# Designing a minibinder against fatty acyl-CoA reductase

An aspartate stood out at this site on fatty acyl-CoA reductase: a negative charge in a loop, on a surface rich in greasy and basic side chains. Our binder was a 66-residue miniprotein with three helices. Every structure and every effect on binding here was computed, and none was measured.

The target sequence: MAKWTITDIPDQSGRVALITGANSGIGRATAFALAARNATVLVAVRSVDRGAEVVEKITSVGGRAEVLELDLTDLASVRRAASEVEQRAPEGLDLLINNAGVMATPLKRTVEGFELQFATNHLGHAALTWLLMPRLRLRAGSRVVTVSSFTHKGRGLDLDDPNFDQRRYNSGMAYSQSKLANLLFMFELDRRLRAEGADVLSVAAHPGLVDTELATNSARMRASGFMEKAAGLFSRTTGQSADQGALPLLYAATMAEVRGGDYFGPDGVGELRGGPKRVATSAEAQSISDARRLWEVTAKLTSVTPDPA

The starting binder: SQRRRDLERVASFLVMLFTDPGNEEDAAEDYRDVMRILEEALDKRLTVDELFERVYDYFAEANKRR

Modelled complex:
Amino acid sequence: MAKWTITDIPDQSGRVALITGANSGIGRATAFALAARNATVLVAVRSVDRGAEVVEKITSVGGRAEVLELDLTDLASVRRAASEVEQRAPEGLDLLINNAGVMATPLKRTVEGFELQFATNHLGHAALTWLLMPRLRLRAGSRVVTVSSFTHKGRGLDLDDPNFDQRRYNSGMAYSQSKLANLLFMFELDRRLRAEGADVLSVAAHPGLVDTELATNSARMRASGFMEKAAGLFSRTTGQSADQGALPLLYAATMAEVRGGDYFGPDGVGELRGGPKRVATSAEAQSISDARRLWEVTAKLTSVTPDPA
Amino acid sequence: SQRRRDLERVASFLVMLFTDPGNEEDAAEDYRDVMRILEEALDKRLTVDELFERVYDYFAEANKRR
């Protein structure tokens, strides 16, 4: 009947939401929508100044938000951010929205030696999730919302060499690997939460195809004349807005009918645009053996003890 | 049309992801070839899974040649 919009979000009074990458694009749109429904939003960003701009916009209209410094490429930063959340939200965390990401970067490595897209999009978020699990357990019906992409279907996962130490780097394969890892992690987290009887949901969403600074910045980093022209052509066409791209995330985060293991995306053709709808993953995303193995590899690489175990 | 613009956006996005930045001729070739794959997929009403299999097979093969 009527399309689902942000006005359909239930009141979020008394809830605390942490959103990674909330300074721009879909993360910012998600932060605004939850704050407009009376959530307190922790704007978790690498750039404190850009995070402060978002917080100012929220608070200027009576909302509640705070900046949380978080660099997902730096595990020490992830640990500090988790510790800070324990101090700021002693009564618990209701929503963890793992939204931040980088896309199609050249081969770059973090200080720990991890490939940048895998580290940012998966390892950092997994570590953060494990460290924040005690806060999430304090709230009835809390949720971890993991943001993936339709490109998760592109394969590229190689758990023997997830960091491209031996195999030839391709930026699209690295991105696709990281987004498949997001779903494998979401499903394994769901299984483990169910096994312990926790009142915490693990769910996922993807925004479809949205015009973002992420795509434009990736083209510039690759220093290609054609890629810059392609990015310009991309901007000339009417695309799905960040507000529209946030709807599957917001649905997954807030609606009562959502269950653990659910994955949401746009309802239009190819899942490129439209309102929120339950959508299917690839068969590879549903591999229990790969999910268990990824969990173990992630624990080893991050040196964070998984929670749940 | 909106459909054509969506296909152009998807093709540009995929080339940006998968084509090495060092060769503009490769990027132009890949854009044309991906557009053809996307158009055929719509004509034949392929599933989203079938579409992505063809696109990723294309890039895997293109990578081998380069």
């Amino acid at each position: 009947m009527a399309k689902w919009t942000i006005t359909d979000i239930p009141d979020q009074s008394g809830r605390v939401a942490l959103i990674t990458g909330a300074n721009s694009g879909i993360g910012r749109a998600t932060a605004f929508a939850l704050a407009a429904r009376n959530a307190t939003v922790l704007v978790a960003v690498r750039s404190v100044d850009r995070g402060a701009e978002v917080v100012e916009k929220i608070t200027s209209v009576g909302g509640r938000a705070e900046v949380l410094e978080l660099d997902l490429t730096d595990l020490a930063s992830v640990r500090r951010a988790a510790s800070e959340v324990e101090q700021r939200a002693p009564e618990g965390l209701d929503l963890l929205i793992n939204n931040a990401g980088v896309m199609a970067t050249p081969l770059k490595r973090t200080v720990e030696g991890f490939e940048l897209q895998f580290a940012t999009n998966h390892l950092g978020h997994a570590a953060l999730t494990w460290l924040l699990m005690p806060r999430l357990r304090l709230r009835a019906g809390s949720r971890v919302v993991t943001v993936s992409s339709f490109t998760h279907k592109g394969r590229g996962l190689d758990l023997d060499d997830p960091n491209f130490d031996q195999r030839r780097y391709n930026s699209g394969m690295a991105y696709s690997q990281s987004k498949l890892a997001n779903l494998l992690f979401m499903f394994e987290l769901d299984r483990r939460l169910r096994a312990e009887g926790a009142d915490v949901l693990s769910v996922a969403a993807h925004p479809g195809l949205v015009d973002t600074e992420l795509a434009t910045n990736s083209a510039r980093m690759r220093a290609s004349g054609f890629m810059e022209k392609a990015a310009g052509l991309f901007s000339r066409t009417t695309g799905q807005s960040a507000d529209q791209g946030a709807l599957p995330l917001l649905y997954a985060a807030t609606m009562a009918e959502v269950r653990g293991g659910d994955y949401f995306g746009p309802d239009g053709v190819g899942e490129l645009r439209g309102g929120p709808k339950r959508v299917a993953t690839s068969a590879e995303a549903q591999s229990i053996s790969d999910a268990r193995r990824l969990w173990e590899v992630t624990a080893k690489l991050t040196s964070v003890t998984p929670d749940p175990a | 049309s909106q459909r054509r613009r969506d296909l152009e956006r998807v093709a540009s996005f995929l080339v940006m992801l998968f084509t090495d930045p060092g060769n503009e001729e490769d990027a132009a070739e890949d854009y044309r070839d991906v557009m053809r794959i996307l158009e055929e997929a719509l004509d034949k009403r392929l599933t989203v899974d079938e579409l992505f299999e063809r696109v990723y097979d294309y890039f895997a093969e293109a990578n081998k040649r380069r």

All swaps were in the binder, and every residue numbered above 100 belongs to the target. Each variant was built on, and compared with, the best design so far, the current lead.

(1) So, p.Leu17His + p.Ala27Met + p.Asp49Trp versus the starting design: the variant was predicted to bind far more weakly. Leu17 had nestled against the target's Met103, Ala104 and Tyr175, Ala27 had touched Phe226, and Asp49 had paired with Lys153. The variant could not be placed reliably, so a polar histidine in a greasy pocket was only one possible cause.

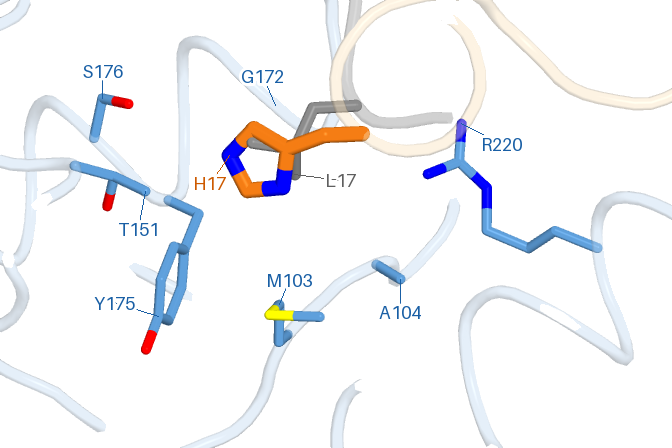
The p.Leu17His swap near Met103, Ala104 and Tyr175, with the old side chain gray, the new one orange and target residues blue. Only one of the repeated predictions is pictured each time, with dashes for its possible hydrogen bonds; the discussion ignores those that don't recur across predictions.

(2) My guess from the modelling was that p.Met16Trp + p.Val48Lys weakened binding. Tryptophan kept methionine's contacts and also reached Met103, Ala104 and Ser218. Lys48 found a salt bridge to Glu271 but brought positive charge close to Lys153, where valine had rested. Repulsion there, or crowding by the big ring, may have outweighed the gains.

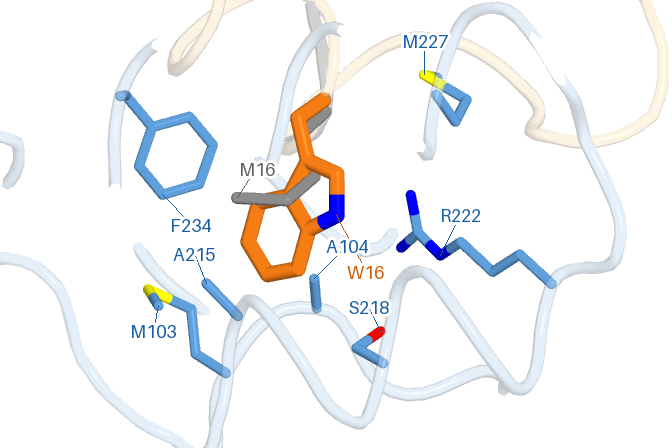
The p.Met16Trp swap among target Met103, Ala215 and Met227.

(3) Carrying p.Asp6Pro + p.Arg66Gln, the binder was expected to attach less firmly. Asp6 had formed a salt bridge with Arg273, while Arg66 had merely grazed Arg168. No trustworthy arrangement emerged, but proline removed that acid and may also have distorted the first helix.

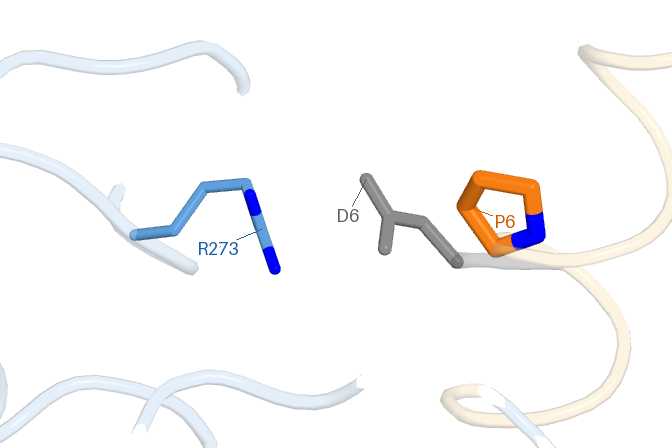
The p.Asp6Pro swap near target Arg273, with the variant laid onto the earlier design's pose.

(4) For p.Phe18Tyr + p.Ala60Tyr + p.Asn63His, predicted affinity went sharply up, and this became the current lead. Tyr18 stayed against Gly172 and Met173 and added a hydrogen bond to Ser176. Tyr60 reached Arg155 and Met173, where alanine had made no lasting contact. Asn63 had only brushed Asn170, whereas His63 hydrogen-bonded to Arg168 and leaned on Asn170 and Met173. Gathering rings around Met173 plausibly helped, though no swap could be credited alone.

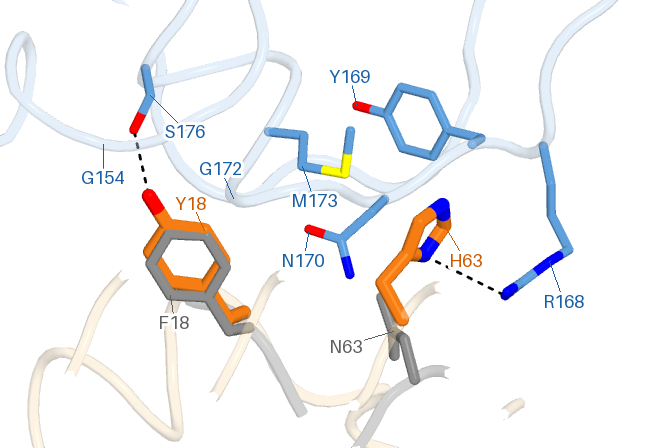
The p.Phe18Tyr + p.Asn63His swaps near target Arg168, Met173 and Ser176.

(5) The p.Phe13Lys + p.Ala27Ile variant was predicted to lose a great deal of affinity. Phe13 had sat among Met103, Phe150, Thr151, Leu209 and Leu214, and lysine retained only Met103. Ile27 kept Phe226 but lost Met227. The likelier problem was replacing a ring with a charge in a largely hydrophobic pocket.

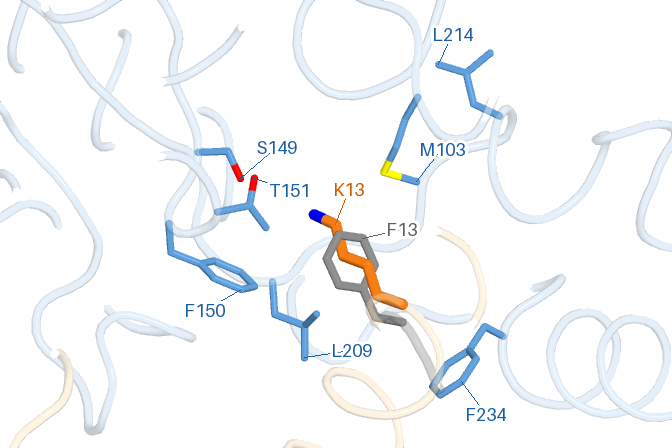
The p.Phe13Lys swap among target Met103, Phe150, Leu209 and Leu214.

(6) Against the current lead, p.Asp6Glu + p.Arg9Lys + p.Leu17Phe was predicted to make a far poorer binder. Glu6 lost the bridge to Arg273. Lys9 held only Thr237, giving up arginine's wider packing and its bridge to Asp211, our opening aspartate. Phe17 lost leucine's backbone hydrogen bonds to Ser171 and Gly172. Keeping the same charges and greasiness apparently did not preserve the fit.

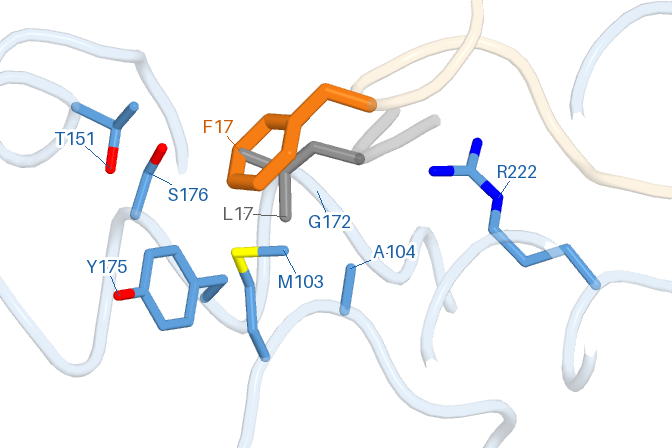
The p.Leu17Phe swap near target Met103, Gly172 and Tyr175.

(7) So, p.Arg9Gln + p.Leu17Phe versus the current lead: modelled binding was far weaker. Neutral Gln9 kept Thr237 but lost Asp211. Phe17 still touched leucine's packing partners, yet again lacked the backbone hydrogen bonds, perhaps because its bulk displaced the helix end. Either swap could have been responsible.

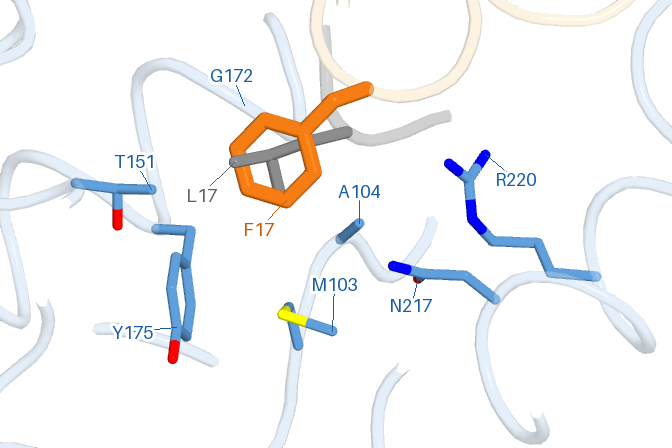
The p.Leu17Phe swap near target Ala104, Thr151 and Tyr175.

(8) My reading of the prediction was that p.Leu14Gln + p.His63Arg greatly weakened binding. Arg63 still hydrogen-bonded to Arg168, but set like charges side by side and lost the packing against Asn170. Position 14 hardly met the target before or after, so any cost there might have come through the binder's own fold.

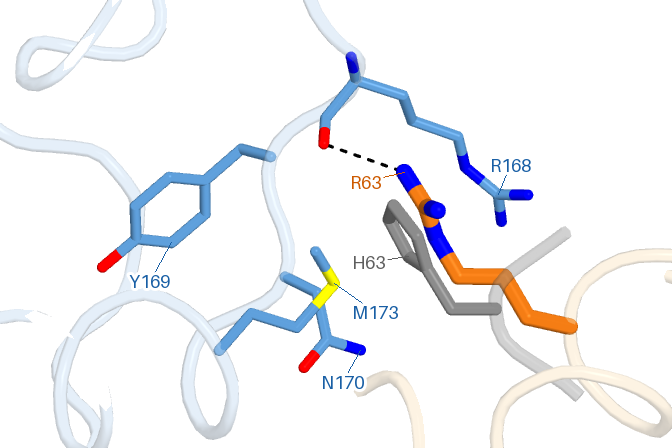
The p.His63Arg swap beside target Arg168, Asn170 and Met173.

(9) Carrying p.Arg9Ala + p.His63Asn, the binder was expected to hold on far less firmly. Alanine surrendered the Asp211 bridge and the Thr237 hydrogen bond, while Asn63 only skimmed Arg168 and Asn170. Both shorter side chains seemed to fall short of their former partners.

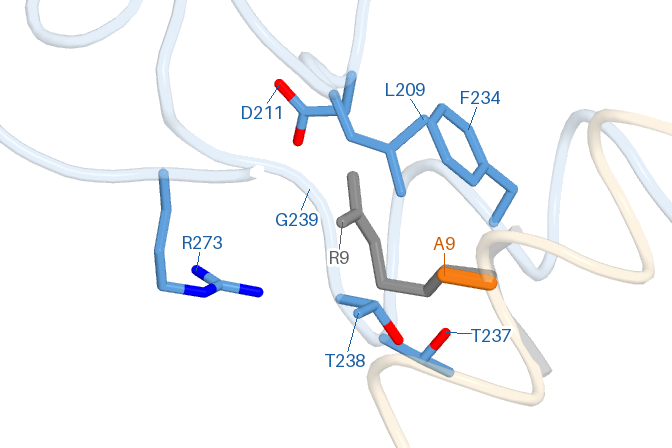
The p.Arg9Ala swap near target Asp211, Phe234 and Thr237.

(10) For p.Ser12Thr + p.Tyr56Phe, computed affinity went up, and both swaps were carried forward. Ser12 had touched Phe234, whereas threonine, with its extra methyl, met Phe226 and Ala230. Phe56 kept tyrosine's place against Lys153 and Gly154 and added Thr151. A little more nonpolar character may have suited either spot.

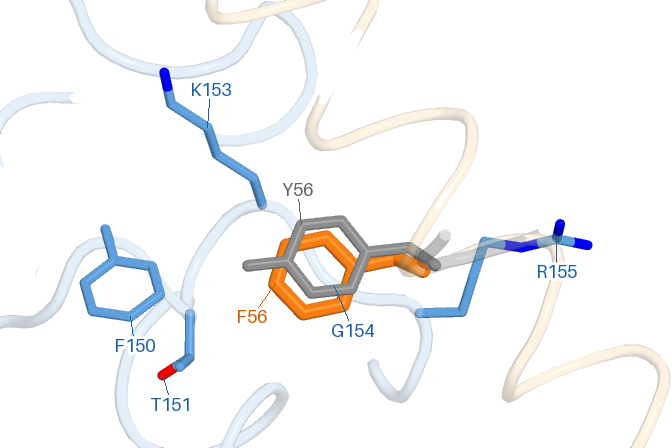
The p.Tyr56Phe swap beside target Thr151, Lys153 and Gly154.

(11) The p.Phe56Asp + p.Tyr60Glu variant was predicted to lose affinity heavily. Both acids formed salt bridges with Arg155, but position 56 let go of Thr151 and Lys153, and position 60 of Met173. Charge pairs, which must compete with water, apparently could not repay the lost aromatic packing.

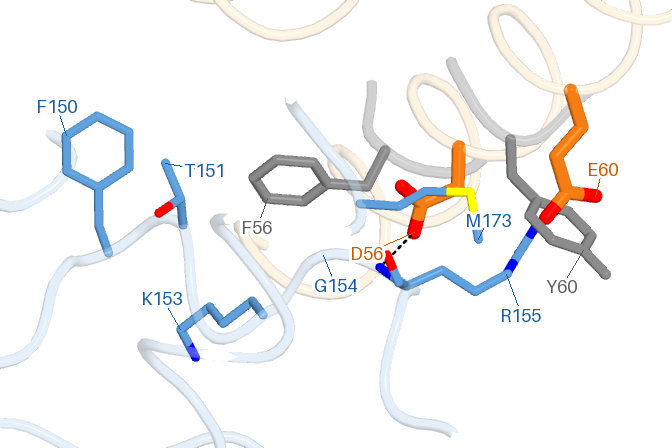
The p.Phe56Asp + p.Tyr60Glu swaps near target Lys153, Arg155 and Met173.

(12) Against the current lead, p.Val48Ser + p.Asp57Tyr was predicted to leave binding about unchanged, and the lead stood. Serine loosened valine's contact with Gly270, and tyrosine gave up aspartate's bridge to Arg155. Neither contact appeared essential.

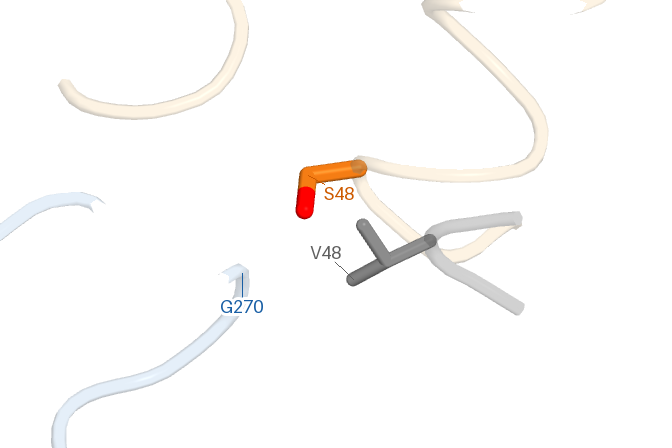
The p.Val48Ser swap near target Gly270, with the old binder laid onto the new pose.

(13) So, p.Pro21Gln + p.Asp49Gln versus the current lead: they were predicted to bind about the same, and neither swap was kept. Gln21 lay against Met221 and hydrogen-bonded to Ser224, both scarcely reached by proline, while Gln49 dropped the bridge to Lys153. These changes either cancelled or mattered little.

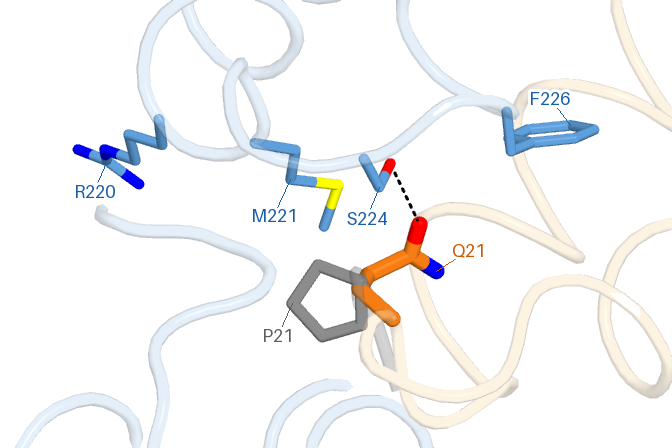
The p.Pro21Gln swap near target Met221 and Ser224.

(14) My guess, going by the computation, was that p.Arg9Tyr + p.Arg66Asp weakened binding. Tyr9 settled against Leu209 and Leu214 and hydrogen-bonded to the Gly239 backbone, but lost Asp211. Position 66 remained at the fringe, by Arg168. Every replacement for Arg9 had lost the same bridge, suggesting that it mattered, although none was tested alone.

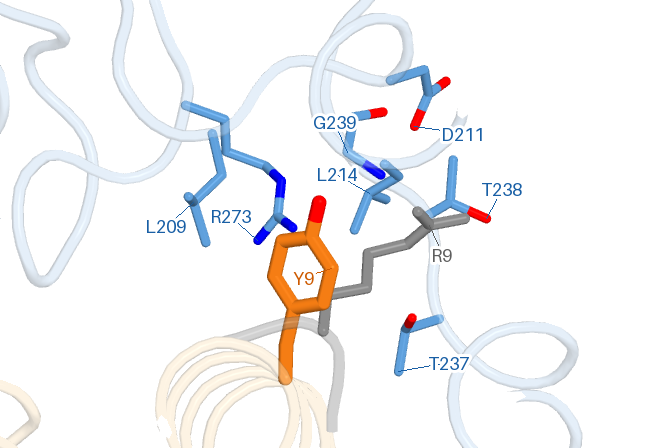
The p.Arg9Tyr swap near target Leu209, Asp211 and Gly239.

(15) Carrying p.Glu8Met + p.Phe56Glu, the binder was expected to attach much less firmly. Met8 had a looser hold on Leu233 than glutamate had. Glu56 hydrogen-bonded to the Arg155 backbone but abandoned Thr151 and Lys153, again suggesting that this patch preferred a ring to an acid.

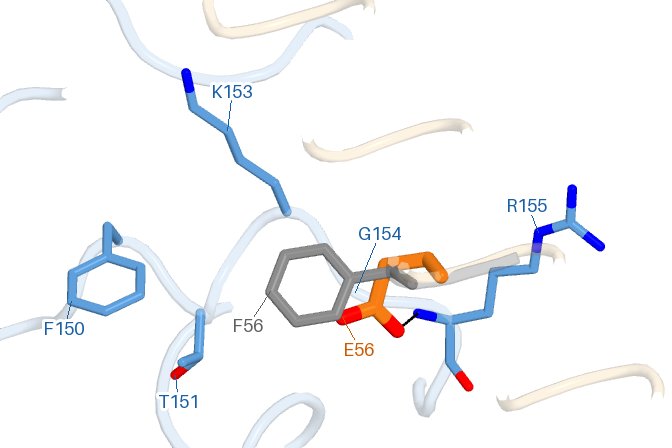
The p.Phe56Glu swap beside target Thr151, Lys153 and Arg155.

(16) For p.Arg5Ser + p.Val15Leu, predicted affinity went up, making this the current lead. Ser5 traded arginine's contact with Thr237 for a hydrogen bond to the Thr238 backbone. Leu15 met Ala230, where valine had met Phe226, and Arg9 gained packing and a hydrogen bond with Leu209. The first helix may have seated better, through either swap or both.

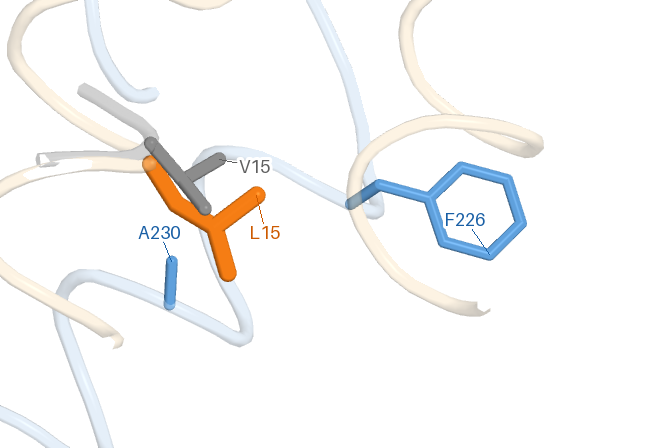
The p.Val15Leu swap near target Phe226 and Ala230.

That variant was the best overall, with a confidently modelled interface and far better predicted binding than the start. It carried p.Arg5Ser + p.Ser12Thr + p.Val15Leu + p.Phe18Tyr + p.Tyr56Phe + p.Ala60Tyr + p.Asn63His.

The final binder: SQRRSDLERVATFLLMLYTDPGNEEDAAEDYRDVMRILEEALDKRLTVDELFERVFDYFYEAHKRR

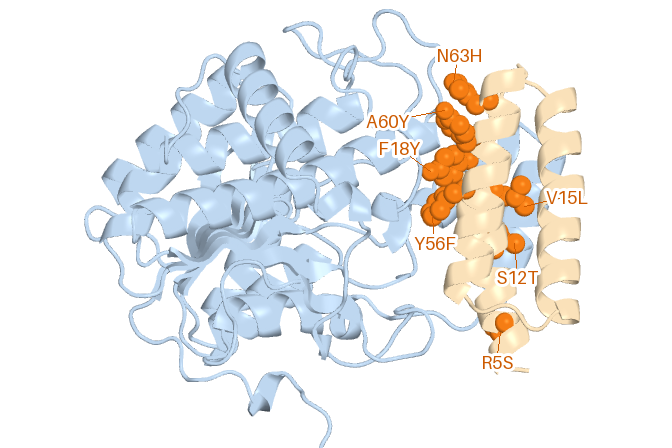
The whole final complex, with the target pale blue, the binder pale orange and side chains that differ from the start as orange spheres.

So what did this target want? On the binder's first helix, the predictions favored arginine at 9 to reach Asp211, phenylalanine at 13 in the hydrophobic pocket, and methionine at 16 and leucine at 17 over rings. They also favored aspartate at 6 facing Arg273, tyrosine at 18 bonding to Ser176, and Ser5, Thr12 and Leu15 alongside. On the third helix they favored rings: Phe56, Tyr60 and His63. Positions 21, 48, 49 and 57 tolerated some uncharged replacements.

The predictions argued against proline within the first helix, charge at 13, acids at 56 and 60, and positive side chains beside the target's Lys153 or Arg168. Because the swaps always came in groups, each of these preferences remained an inference.